Antibody Fv variants against a Nocardia ANTAR domain-containing protein

Target, an ANTAR domain-containing protein from Nocardia: MSEPERTEALDRQLRLFCHLMLGSADAAEHMMRQIHRHALEHQVGQQDQRSERLRLFGIAADLCGVHPTAPP

Starting Fv, with VH and VL each numbered sequentially: VH: QVQLVQSGAEVKKPGASVKVSCKASGYIPDLYVDNWVRQAPGQGLEWMGWIFASFDATNYAQKVQGRVTMTADTSTSTAYMDLRSLRSDDTAVYYCARRSFESESSTLSVWGQGTTVTVSS VL: DIVMTQTPLSLSVTPGQPASISCKSSQSLLATNGDTYLYWYLQKPGQPPQLLIYKASNRYSGVPDRFSGSGSGTDFTLKISRVEAEDVGIYYCMQSPELPITFGQGTKVEIK

In silico complex, binder last:
């Protein structure tokens, strides 16, 4: 799979995440722009695909105001 | 390649609670959202809500808000829907439907077989 | 909430003839990204719903090419070019650009 194809797949996943969290496709598109801007500002150099996915979903979760599952 | 298998039929009295399970087998991705949809006899489909277990996030339809709790056990890939204070108009077949993050076609593309819940006195 | 209205609610079709089902939404389903979040499902007797069409016009994997979806904005159509016995069931349209997810009332298709 080429680098553009992997990036496109990640964007689809992030968009779906934002859509679910925000409840609106258009709100998700606005949030996608914020995620990409935030990621660019905090770029840490070249990383493997898994590390970049975890970083971008972390940014998305923070910006959507969602927390990872807490202990009971 | 993912299958959703739901728990068996339930008969309940008004005022009771019911908990329906939905276990996934086959390929289990990191990220998935389980939706609950019900269908009263002879009626259409009614979305009840979803659970995104990885983020402990839920969204409930207004009609069942306050009476429904959706939970999940990610270690067994099993989702649960608990409906309390049952009424006769809660009689329905309850479906779970999983959304995949890996496909553009994914909105409610994989469905469980349904669980019939009958509420009668 | 987006209200989804299907017409007709029931349709009796001679085998081999075309069928057409309308779905109208109370708001545009076209998102700013250019996608239209309109879906069609078939529920065959005794079965859970199965996806036929996603994003207004795309056939889901394994769906015969006699099924086609069209429309934009608020007006959508599912067409079956030649109805077969296996097409009997209830057809639903669904929207997801906005939560809560909502369905049309369903269109029952029978063979006469």
């Amino acid at each position: 799979m080429s680098e553009p194809e992997r990036t496109e797949a990640l964007d689809r996943q992030l968009r779906l995440f934002c859509h679910l969290m925000l409840g609106s496709a258009d709100a998700a598109e606005h949030m996608m722009r914020q995620i990409h801007r935030h990621a660019l500002e905090h770029q840490v150099g070249q990383q493997d695909q898994r590390s970049e996915r975890l970083r971008l979903f972390g940014i998305a979760a923070d910006l959507c105001g969602v927390h990872p599952t807490a202990p009971p | 390649q993912v299958q959703l298998v739901q728990s068996g039929a339930e008969v309940k009295k008004p005022g009771a609670s019911v908990k329906v399970s939905c276990k996934a087998s086959g390929y289990i991705p990191d990220l998935y959202v389980d939706n609950w949809v019900r269908q009263a006899p002879g009626q259409g489909l009614e979305w009840m809500g979803w659970i995104f277990a990885s983020f402990d996030a839920t969204n409930y339809a207004q009609k069942v808000q306050g009476r429904v709790t959706m939970t999940a056990d990610t270690s067994t890939s099993t989702a649960y829907m608990d409906l309390r204070s049952l009424r006769s108009d809660d009689t329905a077949v309850y479906y779970c439907a999983r959304r995949s993050f890996e496909s553009e076609s994914s909105t409610l593309s994989v469905w469980g077989q349904g669980t019939t819940v009958t509420v009668s006195s | 909430d987006i209200v989804m209205t299907q017409t007709p609610l029931s349709l009796s079709v001679t085998p081999g003839q075309p069928a057409s089902i309308s779905c109208k939404s109370s708001q545009s389903l076209l998102a700013t990204n250019g996608d239209t979040y309109l879906y069609w499902y078939l529920q065959k007797p005794g079965q859970p719903p199965q996806l036929l069409i996603y994003k207004a016009s795309n056939r889901y994997s394994g769906v015969p090419d006699r099924f086609s979806g069209s429309g934009s904005g608020t007006d959508f159509t599912l067409k079956i070019s030649r109805v077969e016995a296996e097409d009997v069931g209830i057809y639903y349209c669904m929207q997801s650009p906005e939560l809560p997810i909502t369905f049309g009332q369903g269109t029952k298709v029978e063979i006469k």

All structures and binding outcomes described here are computed, not measured.

1. VL P97T replaces a CDR-L3 proline whose backbone hydrogen-bonds to target H19 and A25. The replacement is predicted to enhance affinity, and this mutant becomes the template on which further replacements are made. Threonine keeps the same backbone bonds, so the contacts do not explain the gain.

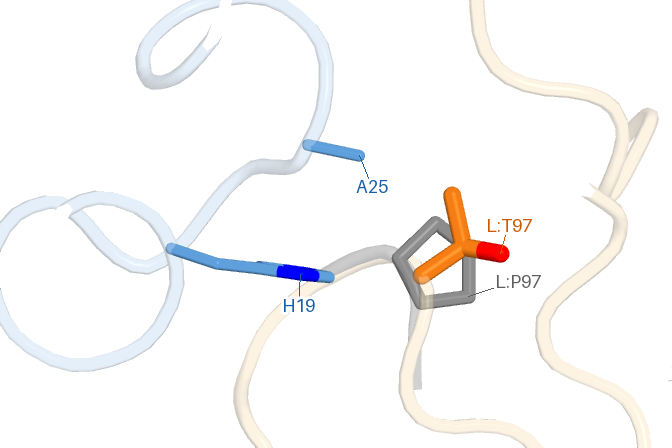
VL P97T beside target H19 and A25, with the old side chain in gray, the new one in orange and target residues in blue. Throughout, dashed lines are the polar contacts of just the one model drawn; the text counts only contacts that most of the models share.

2. VL A31L enlarges a CDR-L1 alanine that only grazes target A25 and D26. With it in place, the binder is predicted to underperform the template. Leucine rests against target A25, but neighboring VL T32 loses its packing on target D26, suggesting that the added bulk disturbs the loop's fit. Alanine stays.

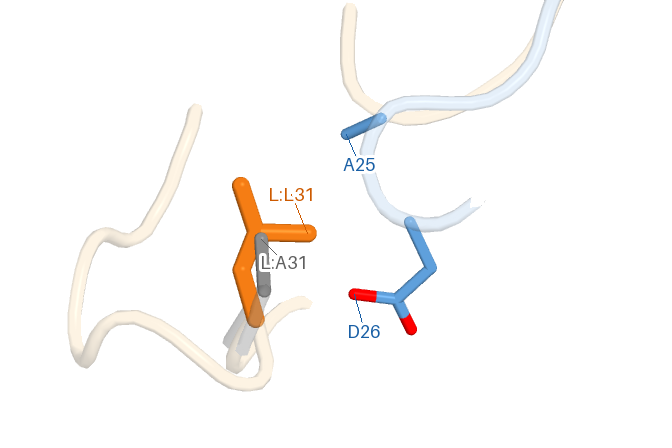
VL A31L with target A25 and D26.

3. VH F55V shrinks a CDR-H2 phenylalanine that lies against target F17, A61, V66 and P68. The computed verdict is an impaired binder, and the template stands. The mutant cannot be placed reliably on the target, so its contacts are unknown. Valine is probably too short to span this largely nonpolar patch.

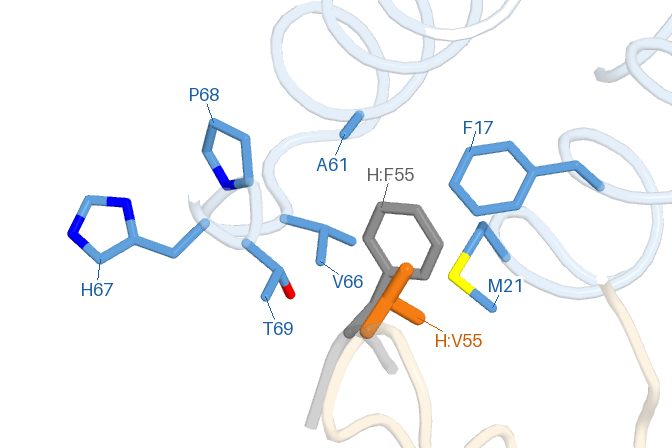
VH F55V with target residues including F17, A61, V66 and P68.

4. VL E98G removes a CDR-L3 side chain that touches target S24. Checked in silico, it looks like a downgrade and is dropped. No dependable model of the complex emerges. Glycine may both give up that contact and loosen a loop whose backbone bonds to the target on either side.

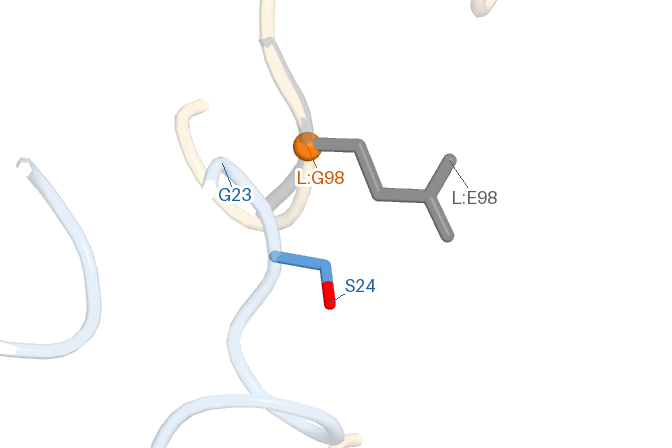
VL E98G with target G23 and S24.

5. VH S106D puts a negative charge on a CDR-H3 position with no consistent target contact. The predicted outcome is a gain in binding, and the replacement joins the template. Aspartate makes no lasting contact either. VH F101 gains a backbone hydrogen bond to target R12, while VH E104 loses its packing and salt bridge with that arginine. Any benefit seems indirect and may depend on the surrounding loop.

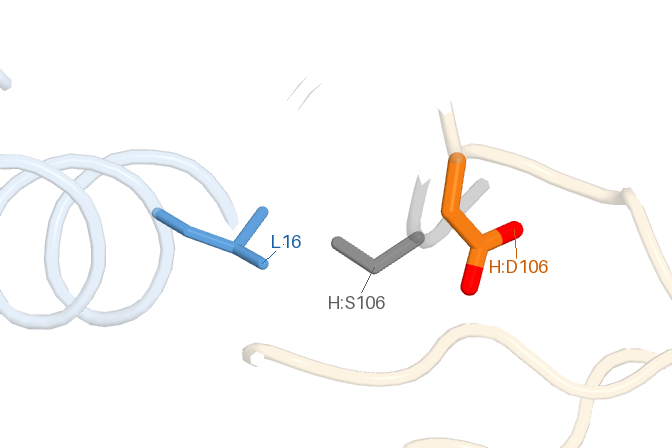
VH S106D with target L16.

6. VH S103D replaces a CDR-H3 serine that brushes target R12. In the model, the mutant appears to bind about as tightly as the template, which is retained. The aspartate residue forms a backbone hydrogen bond to target R12, while VH V33 loses contact with target L20. These changes may offset each other.

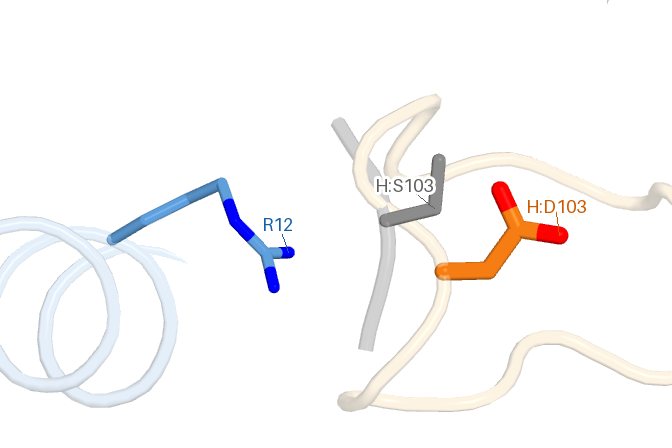
VH S103D with target R12.

7. VL T97F introduces an aromatic ring where threonine bonds through its backbone to target H19 and A25. The change is predicted to be affinity-neutral, so threonine stays. Phenylalanine preserves those bonds and leans on target A25 and D26. However, VL T32 loses its hydrogen bonds to target D26 and VH A57 leaves target M21, plausibly cancelling the new packing.

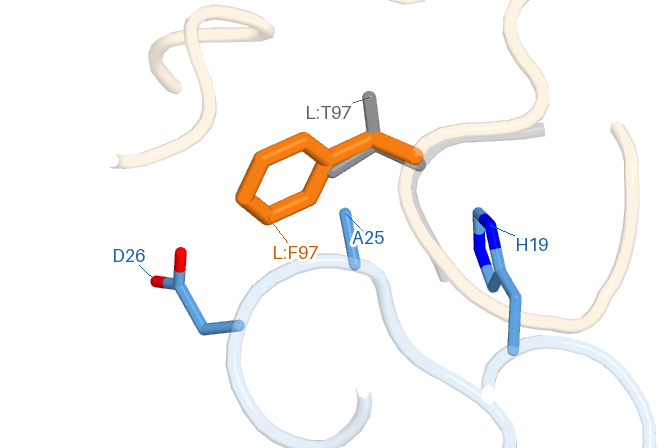
VL T97F with target H19, A25 and D26.

8. VH D56Y replaces a CDR-H2 aspartate that rests on target T69. With tyrosine in place, the binder is expected to fall short of the template and is set aside. The contact with target T69 persists. Elsewhere, VH D30 gains a salt bridge to target R50 and VH D106 meets target L16, but VH F101 loses its backbone bond to target R12. These mixed shifts offer no clear explanation.

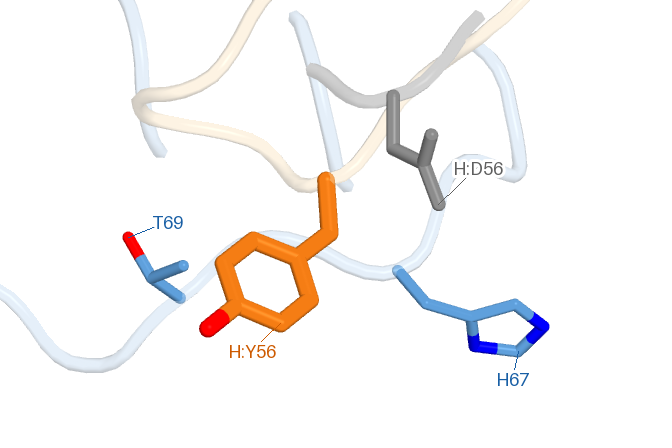
VH D56Y with target H67 and T69.

9. VH V33I adds a carbon to a CDR-H1 valine seated against target L20. The computed verdict is a severely impaired binder, so valine stays. Isoleucine still touches target L20 and VH E104 meets target R12, but backbone hydrogen bonds are lost from VH S54 to target T69 and from VH F101 to target R12. The site may be so snug that even slightly more bulk shifts the whole binder.

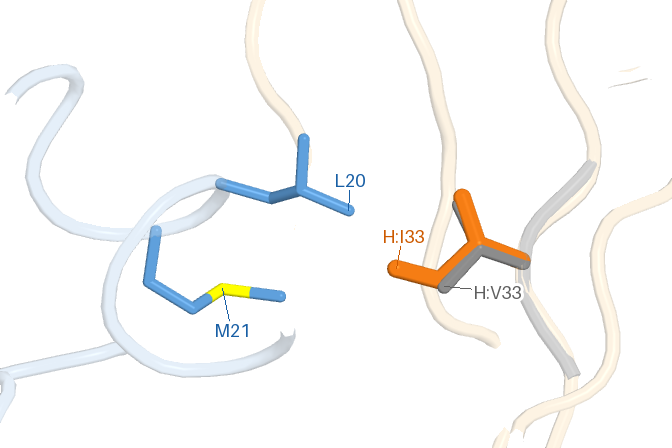
VH V33I with target L20 and M21, the old binder laid onto the new pose.

10. VL Y37T replaces a CDR-L1 tyrosine that covers target H19 and A25. In silico this looks like a downgrade, and the template is unchanged. Threonine makes no stable target contact, VL T32 loses a hydrogen bond to target D26, and VH A57 parts from target M21. The ring probably supplies reach that a short side chain lacks.

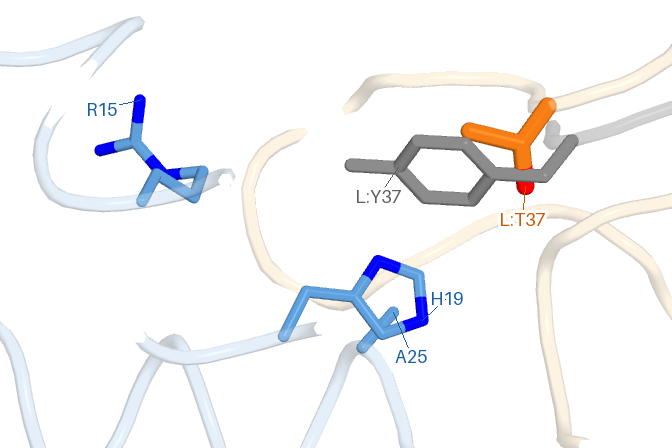
VL Y37T with target R15, H19 and A25.

11. VL T97R places a positive charge on the residue whose backbone bonds to target H19 and A25. The predicted outcome is no real change in binding, and threonine is kept. Arginine retains the bonds and adds a salt bridge to target D26, perhaps too little to repay desolvating and ordering a flexible side chain. As with phenylalanine, extra contact here brings no evident benefit.

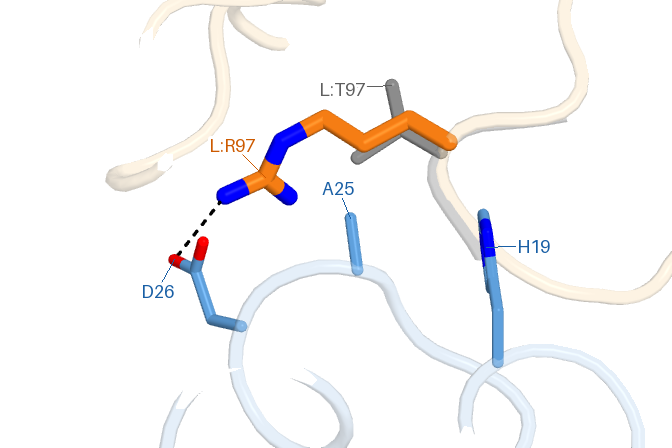
VL T97R with target H19, A25 and D26.

12. VH A53V enlarges a CDR-H2 alanine that makes a backbone hydrogen bond to target T69. The modelled mutant appears to bind just as tightly and is not carried forward. Valine keeps the bond and adds nothing, probably because its side chain lies clear of the target.

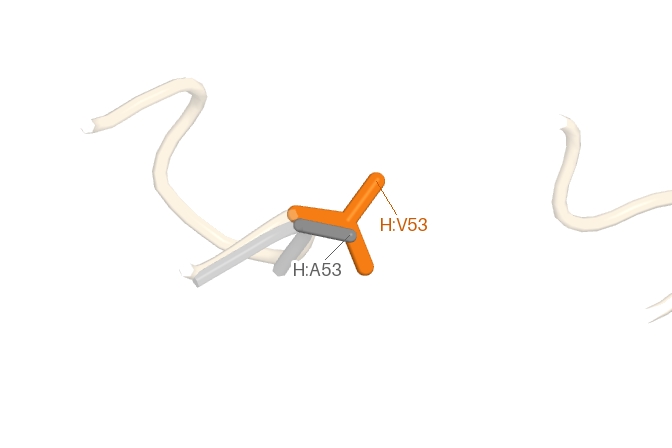
VH A53V, with no target residue near enough to be drawn.

13. VH F101K replaces a CDR-H3 phenylalanine that nestles among target Q13, L16, F17 and L20 and makes backbone hydrogen bonds to target R12 and Q13. The change is predicted to reduce affinity sharply and is rejected. The mutant's position on the target is too uncertain to assign contacts. Lysine likely sacrifices the ring's packing while bringing a charge onto a hydrophobic helix face.

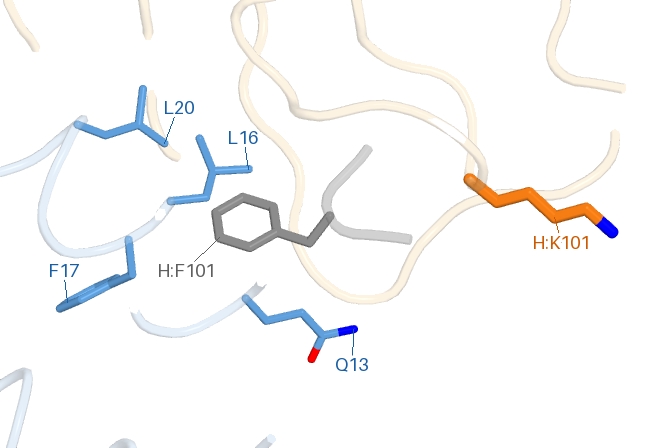
VH F101K laid onto the earlier design's pose, with target Q13, L16, F17 and L20.

14. VH D30P replaces a CDR-H1 aspartate that forms a salt bridge with target R53. With proline in place, the binder is predicted to match the template, which keeps its aspartate. Proline has no persistent target contact, suggesting that the salt bridge contributes little overall.

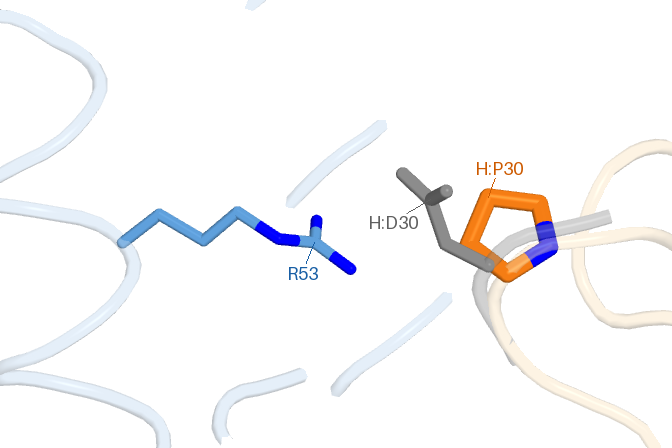
VH D30P with target R53.

15. VH F55Y adds a hydroxyl to the CDR-H2 ring, which in this template touches target F17, V66 and P68. The computed verdict is an improved binder, and it becomes the template. Tyrosine holds those contacts and also reaches target H67. VH F101 gains target F57, while VH W50 loses target M21. The likely advantage is preserved aromatic packing with extra reach toward a more polar edge of the patch.

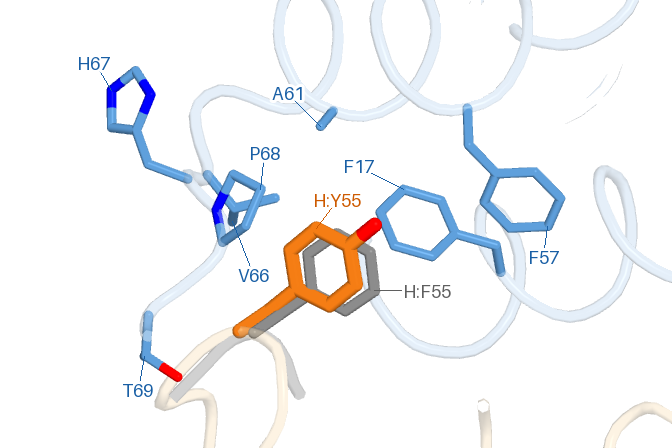
VH F55Y with target residues including F17, V66, H67 and P68.

16. VH R99I replaces a CDR-H3 arginine that lies against target L16. Checked computationally, it looks like an upgrade and enters the template. Isoleucine keeps that contact, VH D106 also meets target L16, and VH Y55 extends to target M21 and A61. VH F52 loses target L20, VH F101 loses target F57, and VH A53 loses its bond to target T69. A nonpolar side chain probably suits the leucine better than a charged one, especially on a helix bearing target R12 and R15.

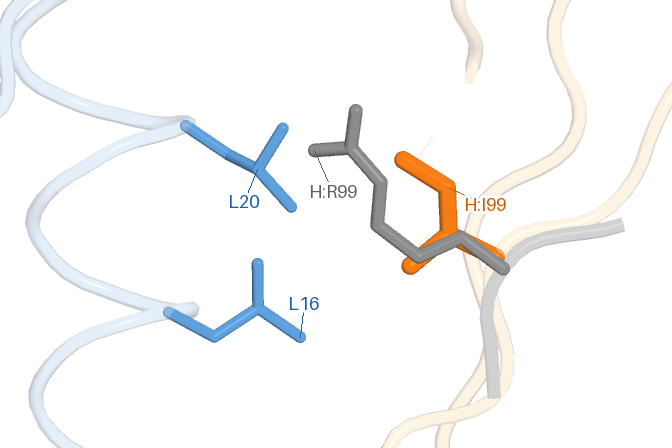
VH R99I with target L16 and L20.

17. VH Y55R replaces the tyrosine now spread across target F17, M21, A61, V66, H67 and P68. The predicted outcome is a loss of binding, so tyrosine stays. Arginine retains only target F17, and VH S54 loses a backbone hydrogen bond to target T69. Together with the valine mutant, this suggests that neither length nor hydrophobicity alone substitutes for an aromatic ring.

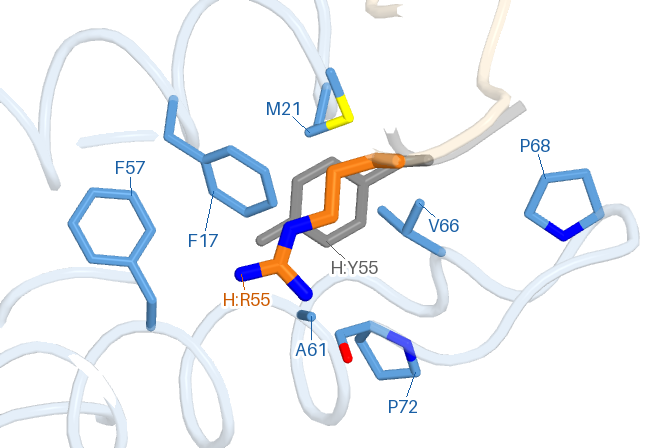
VH Y55R with target residues including F17, M21, A61, V66 and P68.

18. VH D106S restores the starting serine where aspartate now touches target R12 and L16 and forms a salt bridge with the arginine. The mutant is modelled to bind about as tightly, and the template keeps aspartate. Serine retains only target L16. The backbone bond to target R12 passes from VH F101 to VH E102, and VH F101 regains target F57. VL T32 loses packing on target D26, and VL N33 its hydrogen bond to target E29. Aspartate's earlier advantage seems to depend on context, fading once VH F55Y/R99I are present.

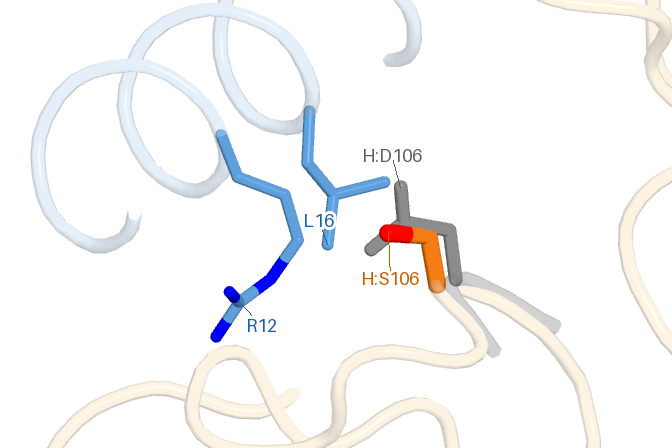
VH D106S with target R12 and L16.

The best design is mutant 16, which carries VH F55Y/R99I/S106D and VL P97T. It is predicted to bind far better than the starting Fv, with a confidently modelled interface.

Final sequence: VH: QVQLVQSGAEVKKPGASVKVSCKASGYIPDLYVDNWVRQAPGQGLEWMGWIFASYDATNYAQKVQGRVTMTADTSTSTAYMDLRSLRSDDTAVYYCARISFESESDTLSVWGQGTTVTVSS VL: DIVMTQTPLSLSVTPGQPASISCKSSQSLLATNGDTYLYWYLQKPGQPPQLLIYKASNRYSGVPDRFSGSGSGTDFTLKISRVEAEDVGIYYCMQSTELPITFGQGTKVEIK

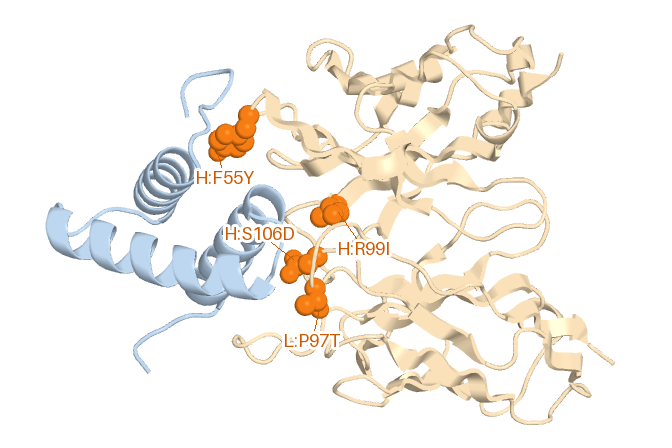
The final complex, with the target in pale blue, the binder in pale orange and side chains that differ from the start as orange spheres.

The predictions favor a binder that covers the hydrophobic helix face at target L16, F17, L20 and M21 and continues onto target A61 and V66 to P68. That means phenylalanine at VH 101, an aromatic ring at VH 55, preferably tyrosine, nonpolar isoleucine at VH 99 and compact valine at VH 33. Around target H19 and G23 to D26, they favor tyrosine at VL 37, small alanine at VL 31 and a CDR-L3 that bonds through its backbone, with glutamate over glycine at VL 98. At VL 97, threonine beats proline, and phenylalanine or arginine does about as well as threonine.

Salt bridges from VH 30, VH 106 and VL 97 add little predicted affinity in themselves. The replacements to avoid are those that trade an interface ring for a short or charged side chain, add bulk at VH 33, VH 56 or VL 31, or strip the side chain from VL 98.